The target was the type III pantothenate kinase of Pseudoalteromonas.

Target sequence: MKLLVDVGNTALKLALYQAGKITFIEQQGLDWQSITQVLIASVRANAKLDQLITTAKANNVETIFAQVTAEHKGVSCAYPEFQNLGIDRWLVVLAAAHLYPKTSSIVIDAGTATTVDVLIDGSVHKGGWIIPGIDLMMESITMRAEKVFANEDVTFDNKVGINTPEALSFGCLAANLGLVQQVRALFGKNIRVLCTGGYGKLLSEHIENSEFIEDLVLRGLVAY

Starting minibinder sequence: SRARRLVRRLRRIFRRLARRIGRAGARVQLRAQFEIRKFLYRVAAGSEGALLYLKDGILDELDEIEDLDPEAAEETKDEVREAIEEYLAE

Computed backbone of the complex, before any changes:
């Protein structure tokens, strides 16, 4: 089995990869005798990661850090300075190429930031966009505008709001959906969309020819 | 549903925190509401990682107030951990 590690701010997100299946796991459940490699997605220092790497070495298990390169597994990076592309963005592009070979895809990651990346013919990353994620959008207005507020009872919907909490929530959704609409205007109206991140399911419910894949970053990590 | 019970308990915990430490607590309460919302979307999608993301997200937000009121941060973390353990036991 391979151990997949996605490094958060303070916590490690761990999963086991075997036979095409990804299973989330707590660190205490690890059987090091069954692990052949540790694959790591991280751009930050983390003491728990350092401890995990030390344990992997003690068990003779190789650790590999995923890195952005000019090309990997037949996929070219759009950034001239490829090292400036976020590793999470690169990994979801690699995942899209693996899942749908020779197929163009839009990948939207609705996380802390909402990122969009375009992959043409499963091989050419064309670049993309970064905007604040839905939480950051809502927080930035709620915390700073005296007459704009959030309501925990108001959901998201793709329509105009008729009160202030709806205008905020529905507007944040509309902005995210608008990125996909704009990429389709530039690259093809029927291009496949892969949605991931905390709001990826929400977005996929409002986008035709789309799919929600929660573990998309981890699927990209498997390419290493 | 047990997801709805957990949500109600977490909302009570964070309302109490907000009353205790004012504006910093209200900020953490807002961010906890975001994590709770994402948890519900993940549960609806059949996510195996839904609870892990919720736990990590909420505990990270409580670290934001640790320097301001370490006792409140640790007490609230303990309450959150207990609520999650009860959810798992159901």
């Amino acid at each position: 089995m391979k151990l997949l590690v996605d490094v958060g701010n303070t916590a490690l997100k761990l999963a086991l990869y075997q036979a095409g299946k990804i299973t989330f796991i707590e660190q205490q459940g690890l059987d090091w005798q069954s692990i052949t490699q540790v694959l790591i997605a991280s751009v930050r220092a983390n003491a728990k990661l350092d401890q995990l790497i030390t344990t992997a070495k003690a068990n003779n298990v190789e650790t590999i850090f995923a890195q952005v390169t000019a090309e990997h597994k037949g996929v070219s990076c759009a950034y001239p300075e490829f090292q400036n592309l976020g590793i999470d963005r690169w990994l979801v592009v690699l995942a899209a190429a693996h899942l749908y070979p020779k197929t163009s895809s839009i990948v939207i990651d609705a996380g802390t930031a909402t990122t969009v990346d375009v992959l043409i013919d499963g091989s050419v990353h064309k670049g993309g966009w970064i905007i604040p994620g839905i939480d950051l959008m809502m927080e930035s207005i709620t915390m700073r505008a005296e007459k704009v507020f959030a309501n925990e009872d108001v959901t998201f919907d793709n329509k105009v709001g008729i009160n202030t909490p709806e205008a905020l929530s529905f507007g944040c959704l509309a902005a995210n959906l608008g990125l996909v609409q704009q990429v389709r205007a530039l690259f093809g109206k029927n291009i496949r969309v892969l949605c991931t991140g905390g709001y990826g399911k929400l977005l996929s419910e409002h986008i035709e020819n789309s799919e929600f894949i929660e573990d998309l970053v981890l699927r990209g990590l498997v390419a290493y | 549903s047990r997801a709805r019970r957990l949500v109600r308990r977490l909302r009570r915990i964070f309302r109490r925190l907000a009353r205790r430490i004012g504006r910093a607590g209200a900020r953490v309460q807002l961010r906890a509401q975001f994590e709770i919302r994402k948890f519900l979307y993940r549960v609806a999608a059949g996510s195996e990682g839904a609870l892990l993301y919720l736990k990590d997200g909420i505990l990270d937000e409580l670290d934001e107030i640790e320097d301001l009121d370490p006792e409140a941060a640790e007490e609230t973390k303990d309450e959150v951990r207990e609520a999650i353990e009860e959810y798992l036991a159901e």

All structures and changes in binding described here were predicted by computation, not measured in an experiment.

The first design changed binder Arg27 to Gln and Arg31 to Gln, and in silico it underperformed the starting sequence, which remained the template for further substitutions. On helix 2, Arg27 had rested against target Met143, while Arg31 had formed a salt bridge with target Glu139. Both glutamines hydrogen-bonded to Glu139, but neutral amides may have been poorer partners for its negative charge. Binder Arg11 also lost its salt bridge to target Glu152.

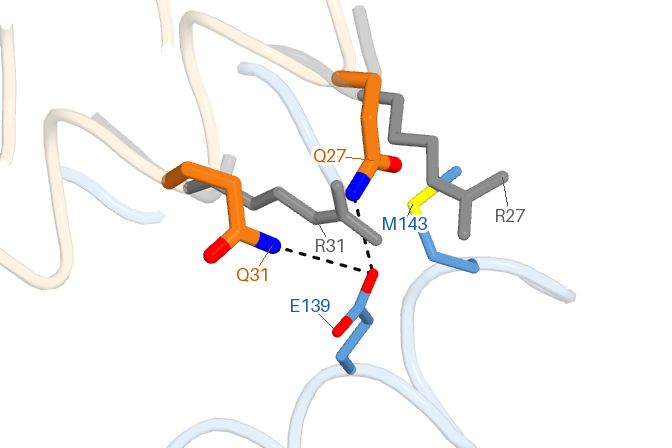
Arg27 to Gln and Arg31 to Gln, with old side chains in gray, new ones in orange, and target Glu139 and Met143 in blue. Dashes in these pictures mark polar contacts in a single prediction; the text goes by what most predictions agree on, which may be fewer bonds.

Changing Phe34 to Met and Lys38 to Ala gave a design that underperformed the template by a wide margin, with no reliable bound structure. In the middle of helix 2, Phe34 had lain against target Asp135, Met138 and Glu139. Lys38 had paired with Asp135 and reached along target Gly198 and Tyr199. Losing the aromatic surface, the charge or both could have been responsible.

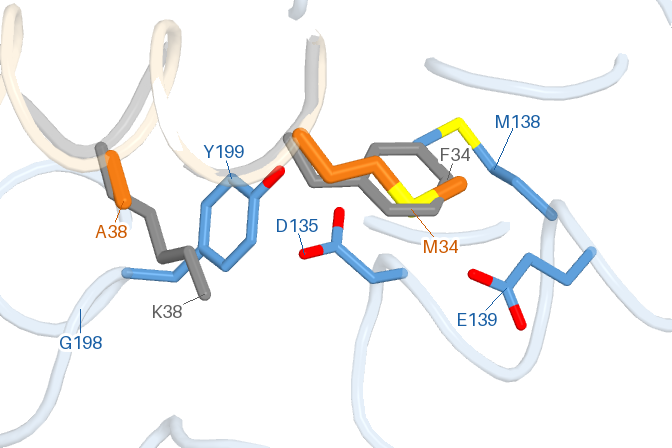
Phe34 to Met and Lys38 to Ala, beside target Asp135, Met138, Glu139, Gly198 and Tyr199.

With Arg11 to Lys and Gln33 to Lys, the design roughly matched the template, which was kept. On helix 1, position 11 gave up its salt bridge to target Glu152, while on helix 2, Lys33 formed one in place of the glutamine's hydrogen bond. One charge pair may simply have replaced the other.

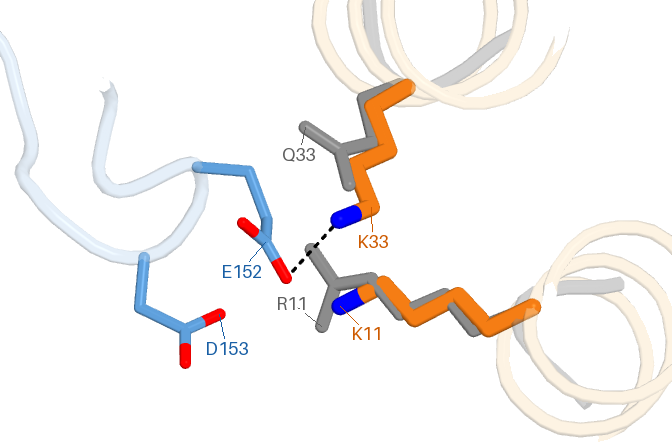
Gln33 to Lys and Arg11 to Lys, near target Glu152 and Asp153.

A design combining Ala45 to Leu and Glu48 to Asp greatly underperformed in silico and could not be placed on the target with confidence. Ala45, at the end of helix 2, had fitted against target Lys201 and Phe212, whereas loop residue Glu48 had only grazed target Phe24 and Glu214. Crowding by the larger leucine was a plausible cause.

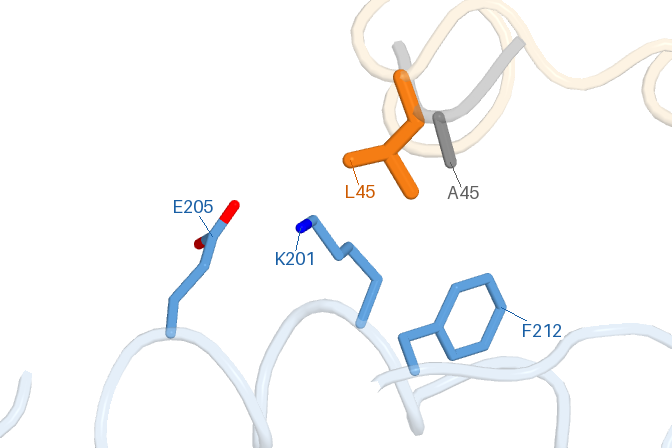
Ala45 to Leu, with target Lys201, Glu205 and Phe212.

Pairing Glu48 to Asp with Asp60 to Glu left predicted performance about level, and neither was adopted. Asp48 stayed at the fringe of the interface. On helix 3, the longer Glu60 hydrogen-bonded to target Asn9 instead of Thr10. The tolerance of Asp48 here pointed to Leu45 as the likelier problem in the preceding design.

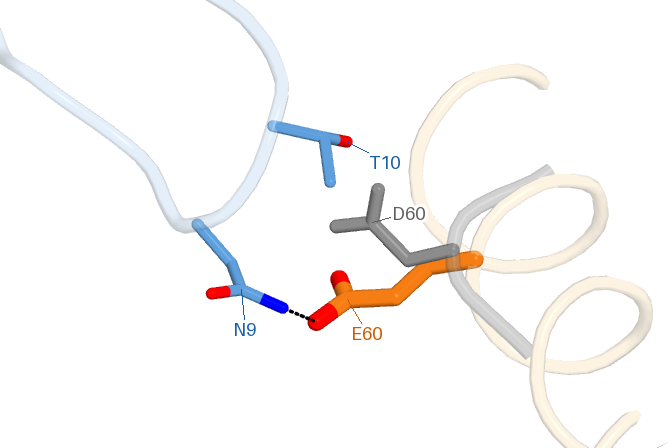
Asp60 to Glu, beside target Asn9 and Thr10.

On its own, Ala45 to Asp severely underperformed the template, yielding no dependable model of the complex. Although target Lys201 offered a positive charge nearby, the alanine had also touched target Phe212. A carboxylate was probably too large or too costly to desolvate against that ring.

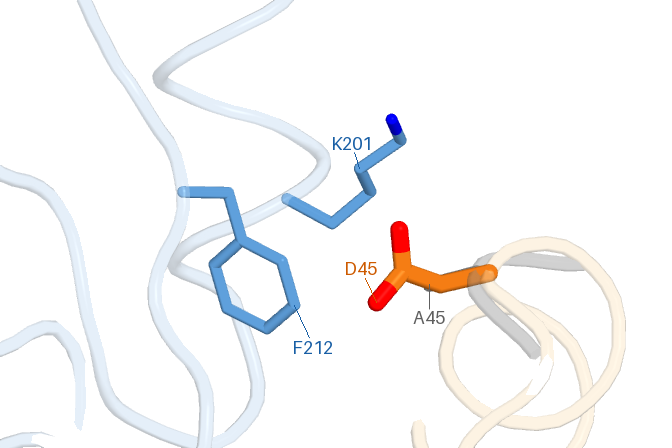
Ala45 to Asp, with target Lys201 and Phe212.

Arg11 to His together with Asp60 to Asn performed on a par with the template and was not carried forward. His11 still touched target Glu152 without the salt bridge, and Asn60 touched target Thr10 without the hydrogen bond. Neither polar interaction therefore appeared essential.

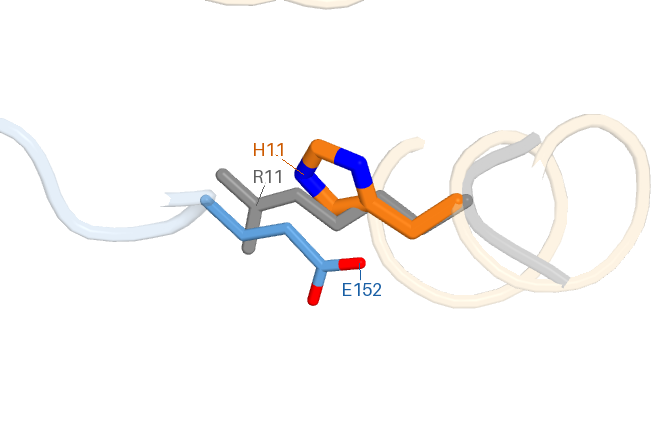
Arg11 to His, next to target Glu152.

The design carrying Tyr41 to Phe and Tyr53 to Glu underperformed heavily, and no trustworthy binding arrangement emerged. Tyr41 on helix 2 had nestled among target Phe156, Tyr199 and Leu202, and Tyr53 on helix 3 had leaned on target Lys13 and Glu214. Glu53 removed a ring and may have repelled Glu214, but the missing hydroxyl at position 41 could also have mattered.

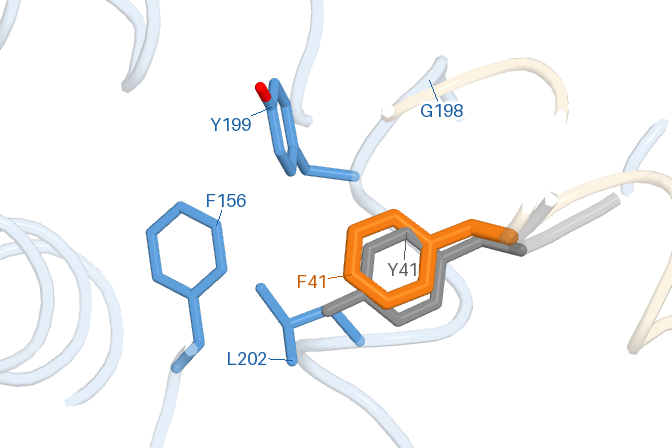
Tyr41 to Phe, among target Phe156, Gly198, Tyr199 and Leu202.

The design carrying Ala44 to Glu and Ile58 to Leu outperformed the template in silico and took its place. Ala44 on helix 2 had made no lasting contact, whereas Glu44 reached target Lys201, a plausible partner for an acid, though it also approached the like charge of target Glu205. Position 58 on helix 3 had no persistent target contact with either side chain, but could have affected the binder's own packing. The gain could not be assigned to either substitution alone.

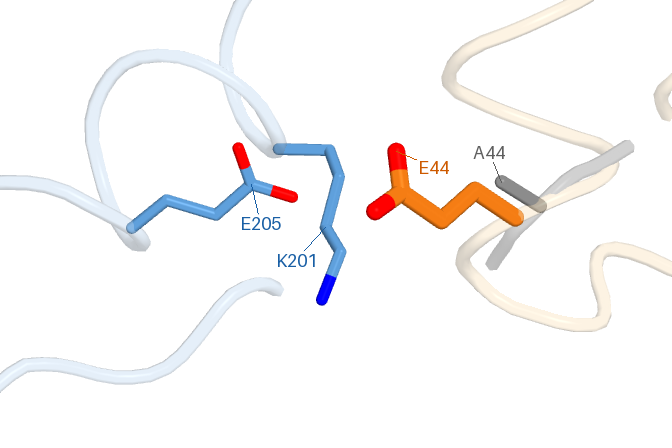
Ala44 to Glu, with target Lys201 and Glu205.

Substituting Tyr41 to Trp and Asp63 to Glu produced a design that greatly underperformed this new template. Trp41 still met target Phe156, Tyr199 and Leu202, but both it and binder Glu44 lost contact with target Lys201. Glu63 on helix 3 settled against target Thr10, which the aspartate had only brushed. The bulky indole may have disturbed the fit near Lys201, although these modest changes did not fully explain so large a drop.

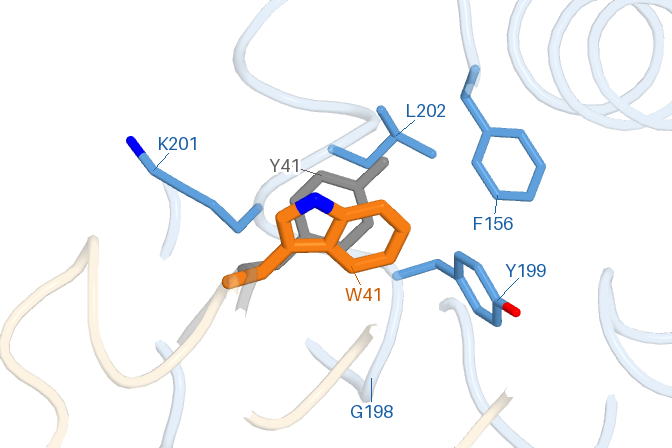
Tyr41 to Trp, among target Phe156, Gly198, Tyr199, Lys201 and Leu202.

With Arg4 to Ala alone, the design outperformed the template and replaced it. Neither side chain at this helix 1 position held any steady contact with the target. Farther along the helix, Arg11 gained a salt bridge to target Asp153, while on helix 2, Leu30 lost contact with target Met143. The benefit was presumably indirect, perhaps reflecting alanine's preference for helices or less repulsion within an arginine-rich helix.

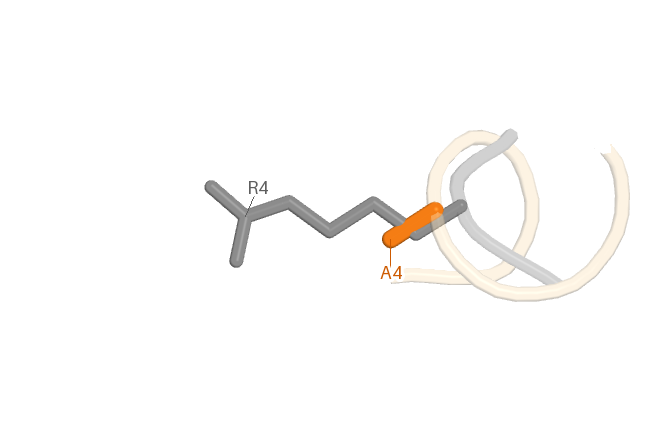
Arg4 to Ala, with no target residue near enough to be drawn.

Arg15 to Asp combined with Arg31 to Leu underperformed in silico, leaving the template unchanged. Arg15 on helix 1 had formed a salt bridge with target Glu152, and Arg31 another with target Glu139. Asp15 no longer engaged the target, and Leu31 touched Glu139 without complementing its charge. As in the first design, removing arginines from opposite this acidic surface seemed costly, though Arg31 was never changed alone.

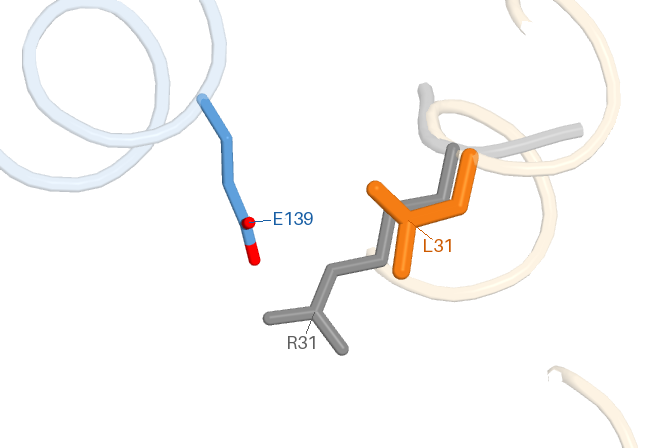
Arg31 to Leu, next to target Glu139.

A design with Ala45 to Arg and Glu48 to Gly underperformed sharply and had no convincing bound position. Glu48 had scarcely reached target Glu214, although glycine could have loosened the binder's loop. Hydrophobic, acidic and basic replacements for Ala45 had now all accompanied large losses, suggesting that there was little room against target Lys201 and Phe212.

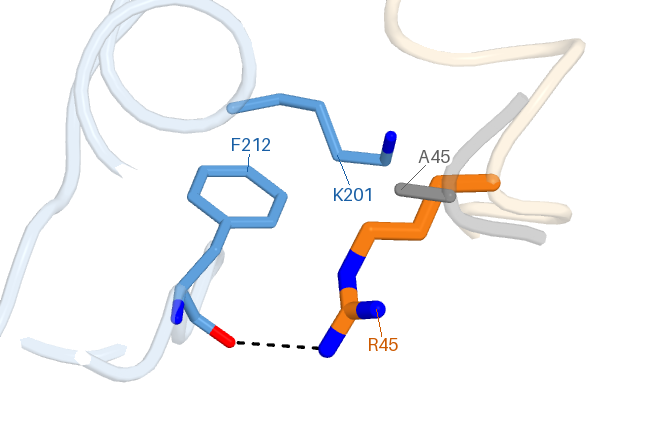
Ala45 to Arg, with target Lys201 and Phe212.

Changing Arg42 to Ile and Tyr53 to Phe made the design underperform by a large margin, with its placement on the target uncertain. Both original residues had engaged target Glu214, Arg42 through a salt bridge from helix 2 and Tyr53 through packing that extended to target Lys13. Removing the charge and the hydroxyl may have left that glutamate in overly nonpolar surroundings, but the two effects could not be separated.

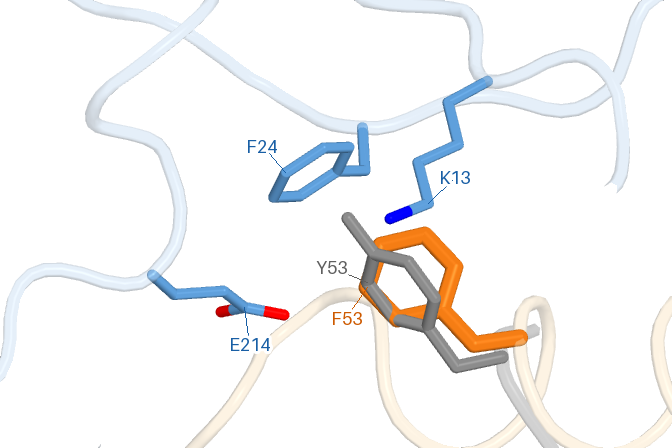
Tyr53 to Phe, near target Lys13, Phe24 and Glu214.

Gln33 to Ala together with Gly49 to Ala outperformed the template in silico, and both were kept. Ala33 maintained contact with target Glu152 despite its smaller size. At the start of helix 3, Ala49 set a methyl group against target Phe24, which the glycine had hardly reached. That contact or steadier helices could have explained the gain, though neither substitution was tested alone.

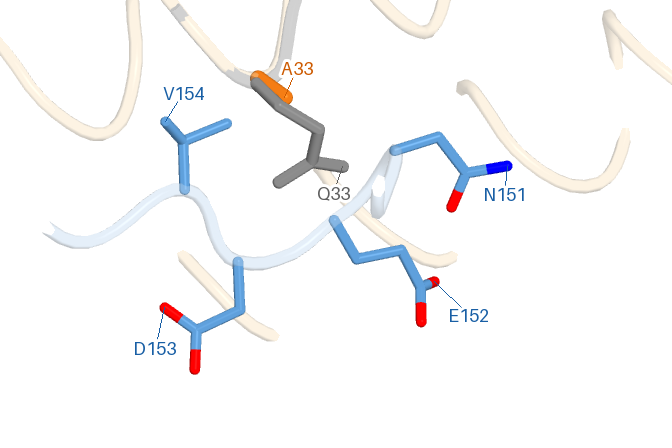
Gln33 to Ala, beside target Asn151, Glu152, Asp153 and Val154.

This was the best design overall, and in silico it far outperformed the starting sequence, with a confidently predicted interface. It carried Arg4 to Ala, Gln33 to Ala, Ala44 to Glu, Gly49 to Ala and Ile58 to Leu.

Final sequence: SRAARLVRRLRRIFRRLARRIGRAGARVQLRAAFEIRKFLYRVEAGSEAALLYLKDGLLDELDEIEDLDPEAAEETKDEVREAIEEYLAE

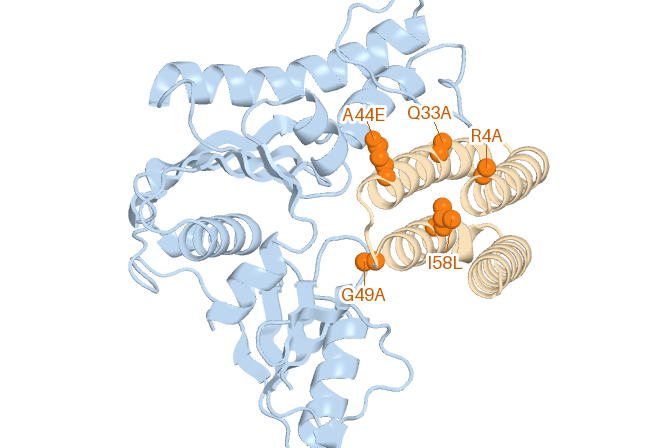
The final complex, with the target in pale blue, the binder in pale orange and the substituted side chains as orange spheres.

Overall, the predictions favored an interface carried by binder helix 2: aromatic Phe34 against target Met138, basic Lys38 at target Asp135, Tyr41 among target Phe156, Tyr199 and Leu202, and a small Ala45 against target Phe212. They also favored keeping binder Arg42 and Tyr53 around target Glu214, and positive side chains such as Arg15 and Arg31 opposite target Glu152 and Glu139. Of these positions, only 45 was tested in isolation. Binder positions 11, 33 and 60 tolerated change, and gains came with substitutions at the rim or away from the interface, including Glu44 beside target Lys201 and Ala49 beside target Phe24. The changes to avoid, by these predictions, were enlarging Ala45 and, on the evidence of paired substitutions, replacing the interface aromatics even with other rings or stripping positive charge from positions 31, 38 and 42.